# Side-chain changes at the interface between an antibody Fv and TusB

The target was the sulfurtransferase complex subunit TusB from Methylococcales: MGVLHLVSRSPGESLALAQCLERAGASDAVLLLEGGVYAAIKDSVLAPKLAGSMQCVTIHALAPDLRARGIAAEEVIAGVVLIEYEGFVELSILHNPIISWS

The starting binder was an antibody Fv with these chains: VH: EVKLDETGGGLVQPGRPMKLSCVASGFGFRDYYMNWVRQSPEKGLEWVAQIETDFYDYETYYSDSVKGRFTISRDDSKSSVYLQMNNLRAEDMGIYYCTSEPYHFDYWGQGTLVTVSA VL: DVVMTQTPLSLPVSLGDQASISCRSSQSVVDENGINQLHWYLQKPGQSPKLLIYKASNRFSGVPDRFSGSGSGTDFTLKISRVEAEDLGVYFCSQSVNNTITFGGGTKLEIK

A model of the two together, with the target as the first chain:
């Protein structure tokens, strides 16, 4: 059972995602939520690091938070898995521990 | 517990239609791309069709062997995916599985047999 | 379409042997993120296929460490370090680049 990493702040606000990606290992999942969903956009400053991490780590973004910010599907980095709240609940059941990065 | 339960298979004459259904439970169905994959002794495993999630406007993709004859659809409120098969041919015979693929968790049903015979 | 060629078609082994299965694609299976979208499945008799290895080298949850995947681009290998009875069945590779999926013809792992 891998770790679920929650990242709620954008790369412009915080080093949270960069620090998370340095420590996330195989079988871990990352969920971008709230302001953190801005990291999932193709022109994000961390887009290359995020794409490189996908070999071992599944990157998720919460679809309600993307919609609330007007981010369209074509703006999202290929390979980021878009999930609804039910998918978030599913991730929280399948991973242990759950770590928030801020 | 994850379950994918295919139904609707059986015996059909060439040129006739058939509709397959797959009901999912135990996971967040609406977040998953859904596929149909068929298996026959002659051709092994063949991907048939894929339907994407709501966020991607339920976009569909088909193998060349079924384009224009088969239609994949889904109903997220019923956690179901469907395959409408028109103008069935002998080469369409096989076991049809519904599957999901965007996560590490790869789910397959037990399959439903489609037999095409005069 | 991307054609997936597996060798051998049949692989007879004794229990405890090392086994090696090859998968070759007709074109690169590397996606726009630089990730090999090459996956391995095992189908045991009377069952549907089960995922073993994804993205060339990652073991799926619950898969024993005697299974390993390697390769890149067009040439890939699945290795089993010590074959056990539960490993018998048909192994398939697949690719999933560009929203199309193709499978290899399968390799039957069986007792000599």

The site on TusB spanned helical residues such as Met54, Gln55, Ala73 and Glu90, strand residues such as Thr58 and Val81 to Ile83, and loop residues such as Ala78 and Glu84. At the start, CDR-H1 faced the acidic stretch from Glu84 to Glu90, CDR-H2 lay against Ala73 and Leu82, and CDR-H3 reached Thr58 and Val81. The VL loops covered Ala51, Met54, Gln55 and Ala78.

Binder residues are marked VH or VL and numbered sequentially along each chain, not by an antibody numbering scheme; unmarked residues belong to the target. All structures and outcomes were computed, and none was tested by experiment. Each variant was built on, and compared with, the best design so far, called the current lead.

## The VH loops and the central target surface

VH F55I, in CDR-H2, had a strongly negative predicted effect. The phenylalanine had packed against Leu66, Arg67, Ala72, Ala73 and Leu82, whereas the isoleucine variant could not be placed on the target with confidence. Isoleucine is also hydrophobic, but it is shorter and branches near the backbone, so it probably could not cover the same surface as a flat ring.

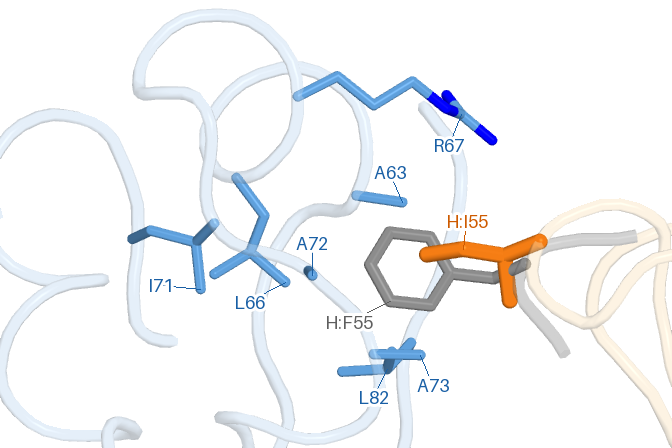
VH F55I is shown near target Leu66, Arg67, Ala73 and Leu82, with the variant laid onto the earlier pose, the old side chain gray, the new one orange and target residues blue. Here and below, any dashes link polar atoms that lie close in one sampled model; only those that persist from model to model count as bonds in the text.

For VH G28K, in CDR-H1, the predicted effect was also strongly negative. The glycine had formed a hydrogen bond to Glu90 through its backbone, and with lysine no reliable pose emerged. A positive charge might seem suited to the nearby Glu86 and Glu90, but a long side chain may not have fitted where the loop ran so close to the target helix.

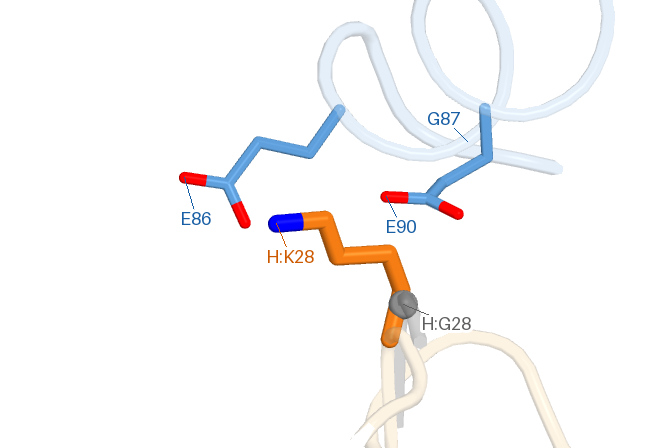
VH G28K is shown beside target Glu86, Gly87 and Glu90.

VH Y103H, in CDR-H3, was predicted to be neutral. The tyrosine had rested on Val81, and the histidine kept that contact while also reaching Thr58 and Gly79. Either ring appeared adequate here, and the wider contact brought no advantage. The starting design remained the current lead.

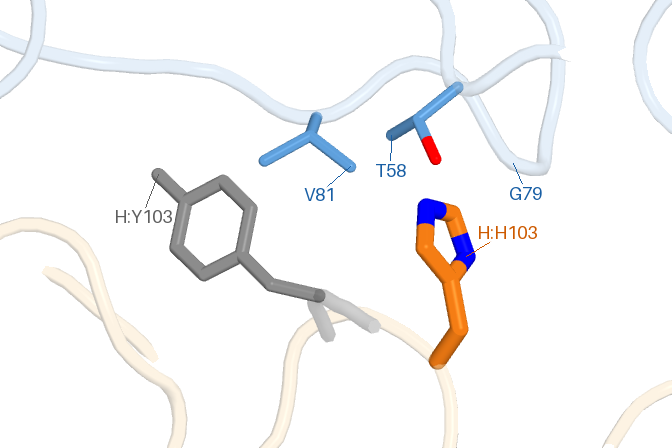
VH Y103H is shown with target Thr58, Gly79 and Val81, with the old binder laid onto the new pose.

The pair VH Y56L/VL S57A produced a large negative predicted effect. VH Tyr56 had packed on Ala73 and Leu82, while VL Ser57 in CDR-L2 had only grazed Gln55. The variant had no dependable pose from which to read new contacts. Loss of the aromatic ring was the more obvious suspect, although this comparison could not separate the two changes.

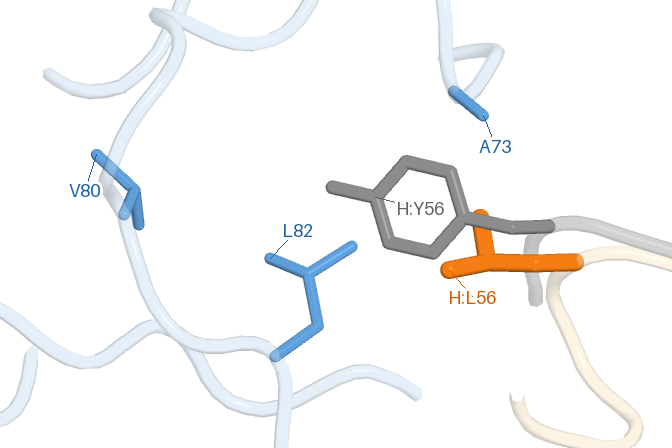
VH Y56L is shown near target Ala73, Val80 and Leu82, with the variant laid onto the earlier pose.

## The Glu90 helix and the neighbouring strands

With VH G28A, the predicted effect was positive. Alanine retained the backbone hydrogen bond that glycine had made to Glu90 and added packing against Glu86 and Glu90. A methyl group was apparently small enough to fill space beside the helix without displacing the loop, and it may also have reduced backbone flexibility. This variant became the current lead.

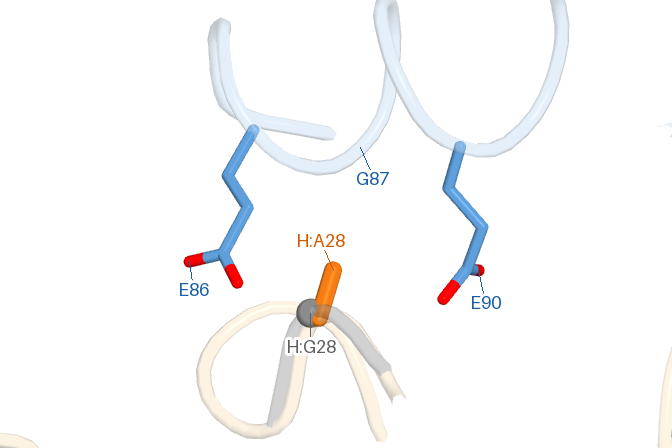
VH G28A is shown against target Glu86, Gly87 and Glu90.

VH F105R, in CDR-H3, likewise had a positive predicted effect. The phenylalanine had made no consistent contact with the target, and the arginine only brushed Leu91, Leu94 and His95. Elsewhere, VH Asp31 lost its packing on Glu84 but also its close approach to that residue's like charge. Relief of this repulsion, or added positive charge near an acidic surface, could have contributed, since the slight direct contacts explained little. The change was carried forward.

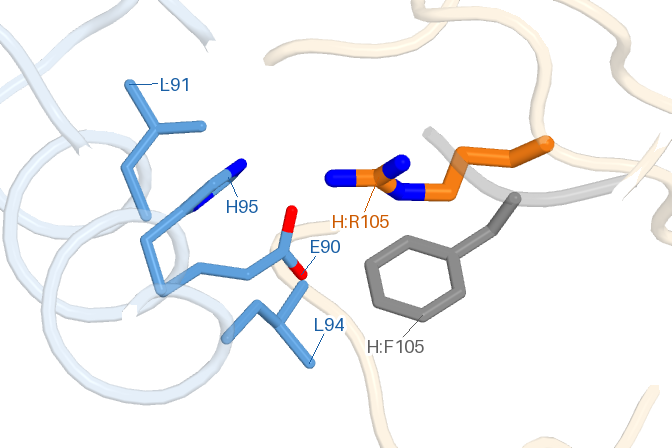
VH F105R is shown near target Glu90, Leu91, Leu94 and His95.

Two further CDR-H3 changes, VH P102L/H104P, together gave a positive predicted effect. VH Pro102 had not engaged the target steadily, whereas the leucine packed on Val81. At VH position 104, both the histidine, as modelled in the current lead, and the proline made only marginal contact with Thr58. The new hydrophobic contact was a plausible source of the gain, but moving a proline can also reshape a loop, and neither change was tested alone.

Both were kept. In this new lead, VH Arg105 formed a salt bridge with Glu90 and a hydrogen bond to His60, and VH Arg30 formed a salt bridge with Glu84.

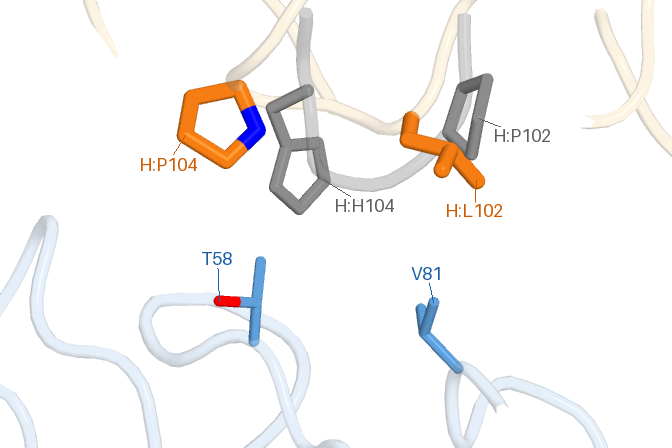
VH P102L/H104P is shown with target Thr58 and Val81.

## Loop positions in VH and VL

The charge reversal VH E52K, in CDR-H2, was neutral in the prediction. Neither glutamate nor lysine contacted the target consistently. The salt bridge between VH Arg30 and Glu84 disappeared without an evident penalty, which suggested that this pairing was not essential. The change was not adopted.

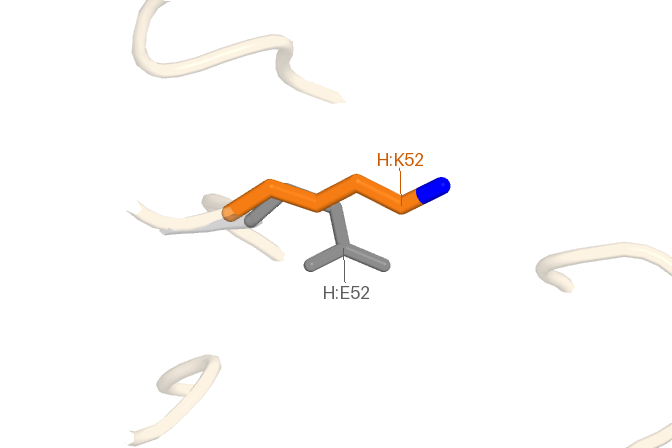
VH E52K is shown with no target residue close enough to be drawn.

VL V30L, in CDR-L1, had no appreciable predicted effect. Valine and leucine both lacked stable contact with the target, so the slightly longer hydrophobic side chain presumably found nothing new to pack against. The current lead stayed in place.

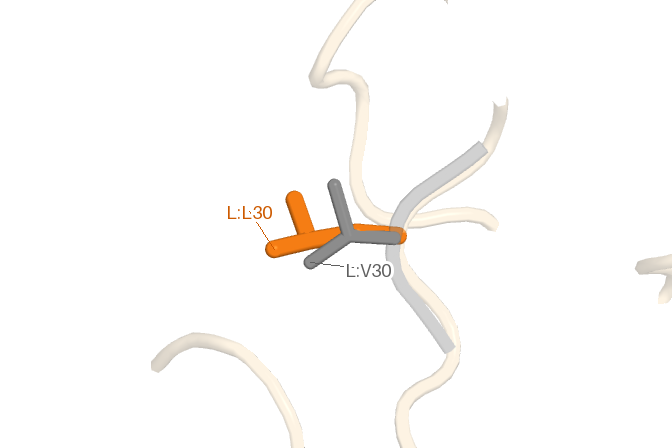
VL V30L is shown with no target residue within drawing range.

For VH Y33D/VL S96D, in CDR-H1 and CDR-L3, the predicted effect was again negligible. Neither position held a steady target contact before or after the change, although VH Tyr103 gained a backbone hydrogen bond to Thr58. The two added negative charges seemed to be tolerated away from the contact surface, and they were not carried forward.

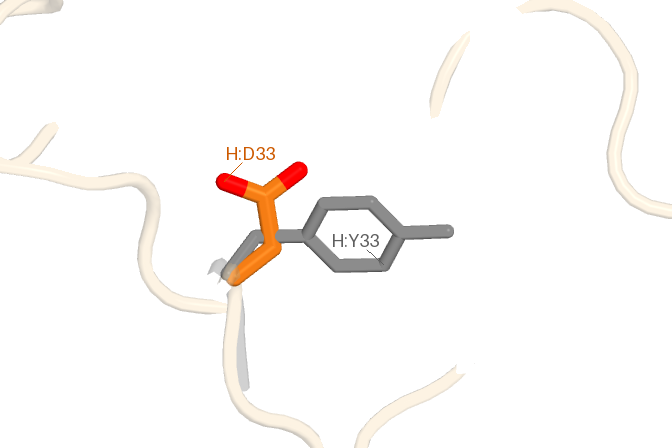
VH Y33D is shown with no target residue near enough to appear.

## CDR-H1 and the acidic patch

VH Y32R was predicted to be neutral. In the current lead, the tyrosine packed on Glu90 and formed a hydrogen bond to it, whereas the arginine made no lasting contact. The packing of VH Ala28 on Glu90 and the hydrogen bond from VH Arg105 to His60 were also lost. The contacts did not explain why these losses were tolerated, though general attraction between arginine and the acidic patch may have offset them. The tyrosine was retained.

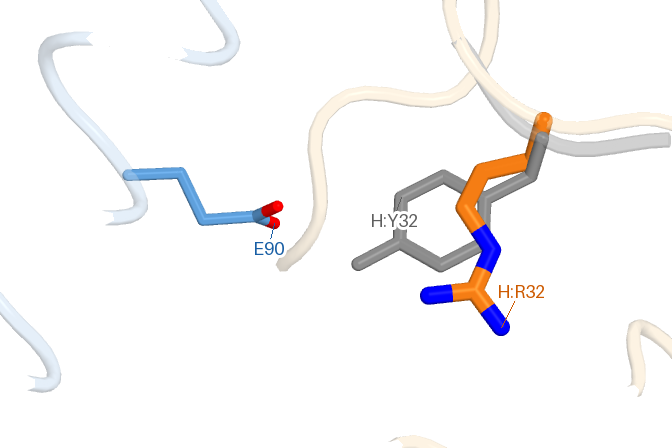
VH Y32R is shown next to target Glu90.

The combination VH D31S/Y32R had a negative predicted effect. VH Asp31 had packed on Ile83 and formed hydrogen bonds to the backbone of Glu84 and Gly87. Serine preserved the Ile83 and Glu84 contacts but not the bond to Gly87, and the arginine replacing VH Tyr32 only skimmed Glu90. VH Arg30 lost its salt bridge, and VH Arg105 lost its bonds to His60 and Glu90. New packing by VH Tyr103 on Thr58 and VH Arg105 on Leu94 did not compensate. Because VH Y32R alone had been neutral, the result implicated the serine, either by itself or together with the arginine.

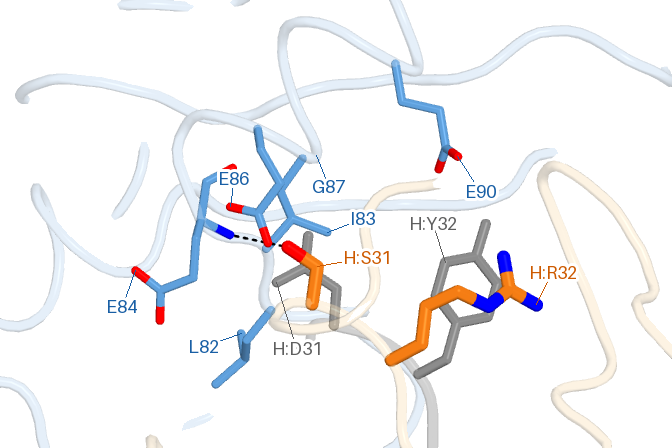
VH D31S/Y32R is shown with target Ile83, Glu84, Gly87 and Glu90.

A strongly negative predicted effect followed VH D31V. Valine packed on Glu86 and Gly87, but it gave up the Ile83 contact and both hydrogen bonds to the target backbone. VH Arg30 gained a salt bridge with Glu86 and moved away from the like charge of Arg67, while VH Arg105 lost its bond to His60. Together with the serine variant, this suggested that aspartate anchored the loop by accepting hydrogen bonds from the backbone, despite the acidic surroundings. Serine could do so in part, and valine not at all.

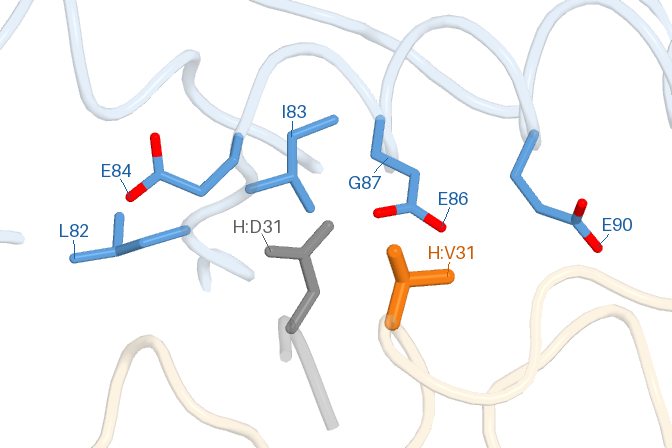
VH D31V is shown with target Ile83, Glu84, Glu86 and Gly87.

When VH A28P/R105K was introduced, the predicted effect was negative. Proline packed on Glu86, Gly87 and Glu90, but it has no backbone NH, and the hydrogen bond that alanine had made to Glu90 was gone. Lysine reproduced neither of the arginine's bonds to His60 and Glu90 and lay only loosely against Leu94. VH Tyr32 also stopped packing on Glu90. Keeping the positive charge thus did not preserve the arginine's contacts, but the penalty could not be assigned to either change.

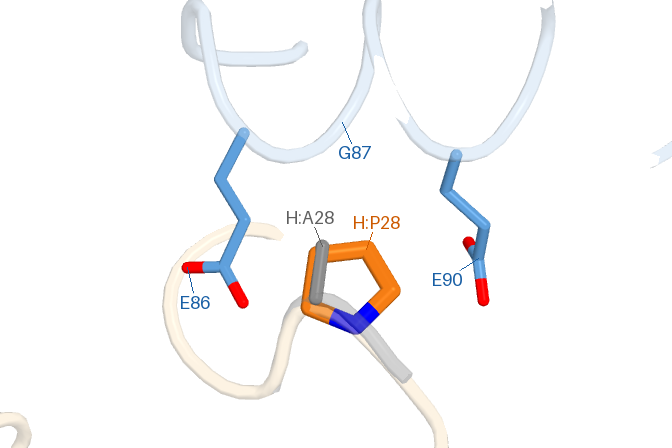
VH A28P is shown against target Glu86, Gly87 and Glu90.

VH Y32D was negative in its predicted effect. Aspartate lost the tyrosine's hydrogen bond and packing with Glu90 and made no steady contact of its own. As with arginine here, the contacts of VH Ala28 packing on Glu90 and VH Arg105 bonding to His60 disappeared, while in this variant VH Phe55 gained packing on Ala72. Since similar losses had been tolerated with arginine, the likely difference was the negative charge placed near Glu90.

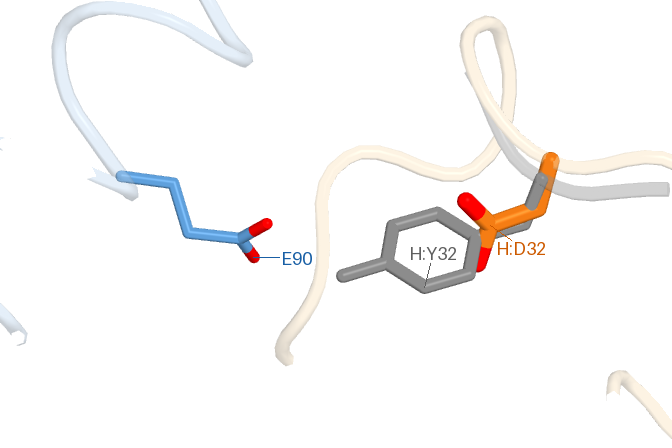
VH Y32D is shown next to target Glu90.

## The Leu82, Glu90 and Gln55 contacts

Tested alone, VH Y56L had a negative predicted effect. Tyrosine had spanned Ala73 and Leu82, whereas leucine reached only Ala73. The larger ring was probably needed to cover both. This agreed in direction with VH Y56L/VL S57A, but the leads differed, so the larger penalty of that pair could not be attributed to the VL change.

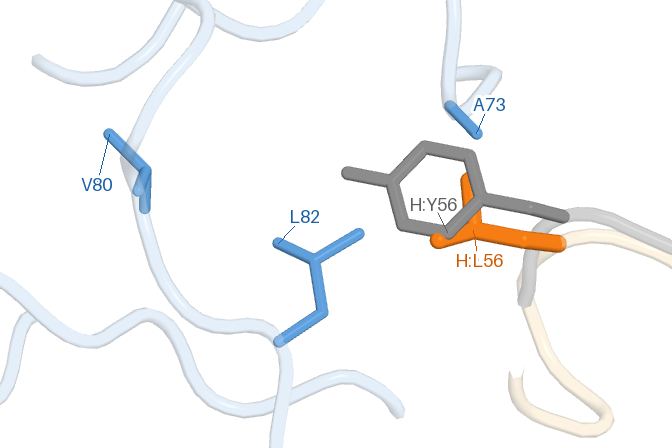
VH Y56L is shown with target Ala73, Val80 and Leu82.

The predicted effect of VH A28T was strongly negative. Threonine kept the backbone hydrogen bond to Glu90 but packed on Glu86 and Gly87, rather than on Glu86 and Glu90. VH Asp31 lost its bond to Gly87, and VH Arg30 lost both its salt bridge with Glu84 and its proximity to Arg67. The branched side chain may have shifted CDR-H1 as a whole. Along with the lysine and proline variants, this was consistent with a position that had room for little more than a methyl group.

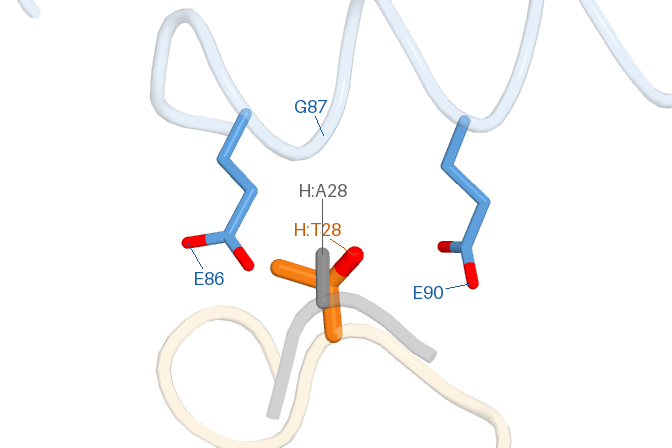
VH A28T is shown against target Glu86, Gly87 and Glu90.

VL K55H, in CDR-L2, left the prediction essentially unchanged. Lysine had formed a hydrogen bond to the backbone of Met54, packed on Gln55 and bonded to Gln55 through its own backbone. Histidine kept the last of these contacts and formed a hydrogen bond to the backbone of Gln55 in place of the others. One backbone partner apparently served as well as the other, and the current lead was retained.

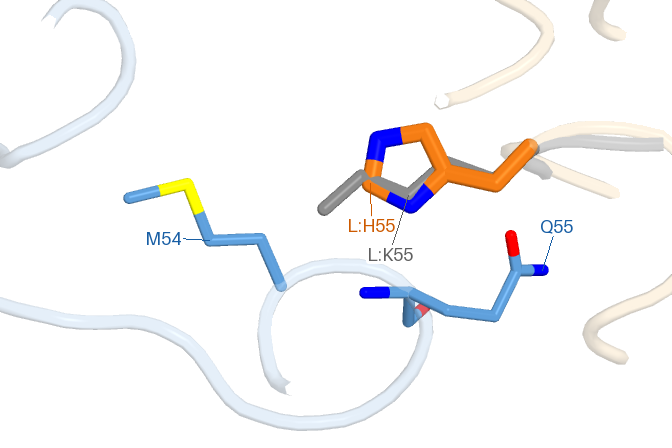
VL K55H is shown with target Met54 and Gln55.

## The resulting design

The best design overall carried VH G28A/P102L/H104P/F105R, with VL unchanged. Its predicted interface was confident and far better than that of the starting design.

Its sequences were: VH: EVKLDETGGGLVQPGRPMKLSCVASGFAFRDYYMNWVRQSPEKGLEWVAQIETDFYDYETYYSDSVKGRFTISRDDSKSSVYLQMNNLRAEDMGIYYCTSELYPRDYWGQGTLVTVSA VL: DVVMTQTPLSLPVSLGDQASISCRSSQSVVDENGINQLHWYLQKPGQSPKLLIYKASNRFSGVPDRFSGSGSGTDFTLKISRVEAEDLGVYFCSQSVNNTITFGGGTKLEIK

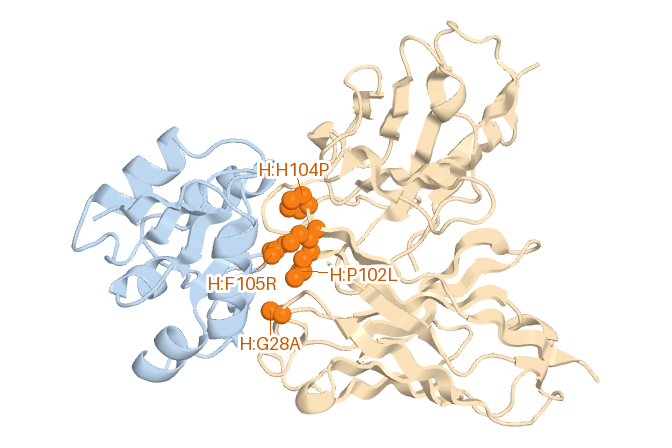
The whole final complex is shown with the target in pale blue, the binder in pale orange and the side chains that differ from the start as orange spheres.

## What the predictions favor on TusB

At the acidic patch, the predictions favored a closely fitting CDR-H1. VH position 28 was best as alanine, with its backbone free to bond to Glu90, and VH position 31 as aspartate, bonded to the backbone of Glu84 and Gly87. Tyrosine at VH position 32 engaged Glu90 directly, although arginine was tolerated. From CDR-H3, VH Arg105 reached Glu90 and His60 in the design that also carried VH Leu102, packed on Val81, and VH Pro104.

The surface around Leu82 favored aromatic side chains at VH positions 55 and 56. In the final model, VH Phe55 packed on Ala63, Leu82, Ile83 and Glu84, and VH Tyr56 on Ala73 and Leu82. VL supplied packing and hydrogen bonds around Met54, Gln55 and Ala78, and VL position 55 accepted either lysine or histidine as a partner for the target backbone.

The predictions argued against long or branched side chains at VH position 28, a hydrophobic replacement for VH Asp31, a negative charge at VH position 32, and smaller aliphatic replacements for the two CDR-H2 rings. Changes at positions that stayed out of contact with the target offered no predicted gain.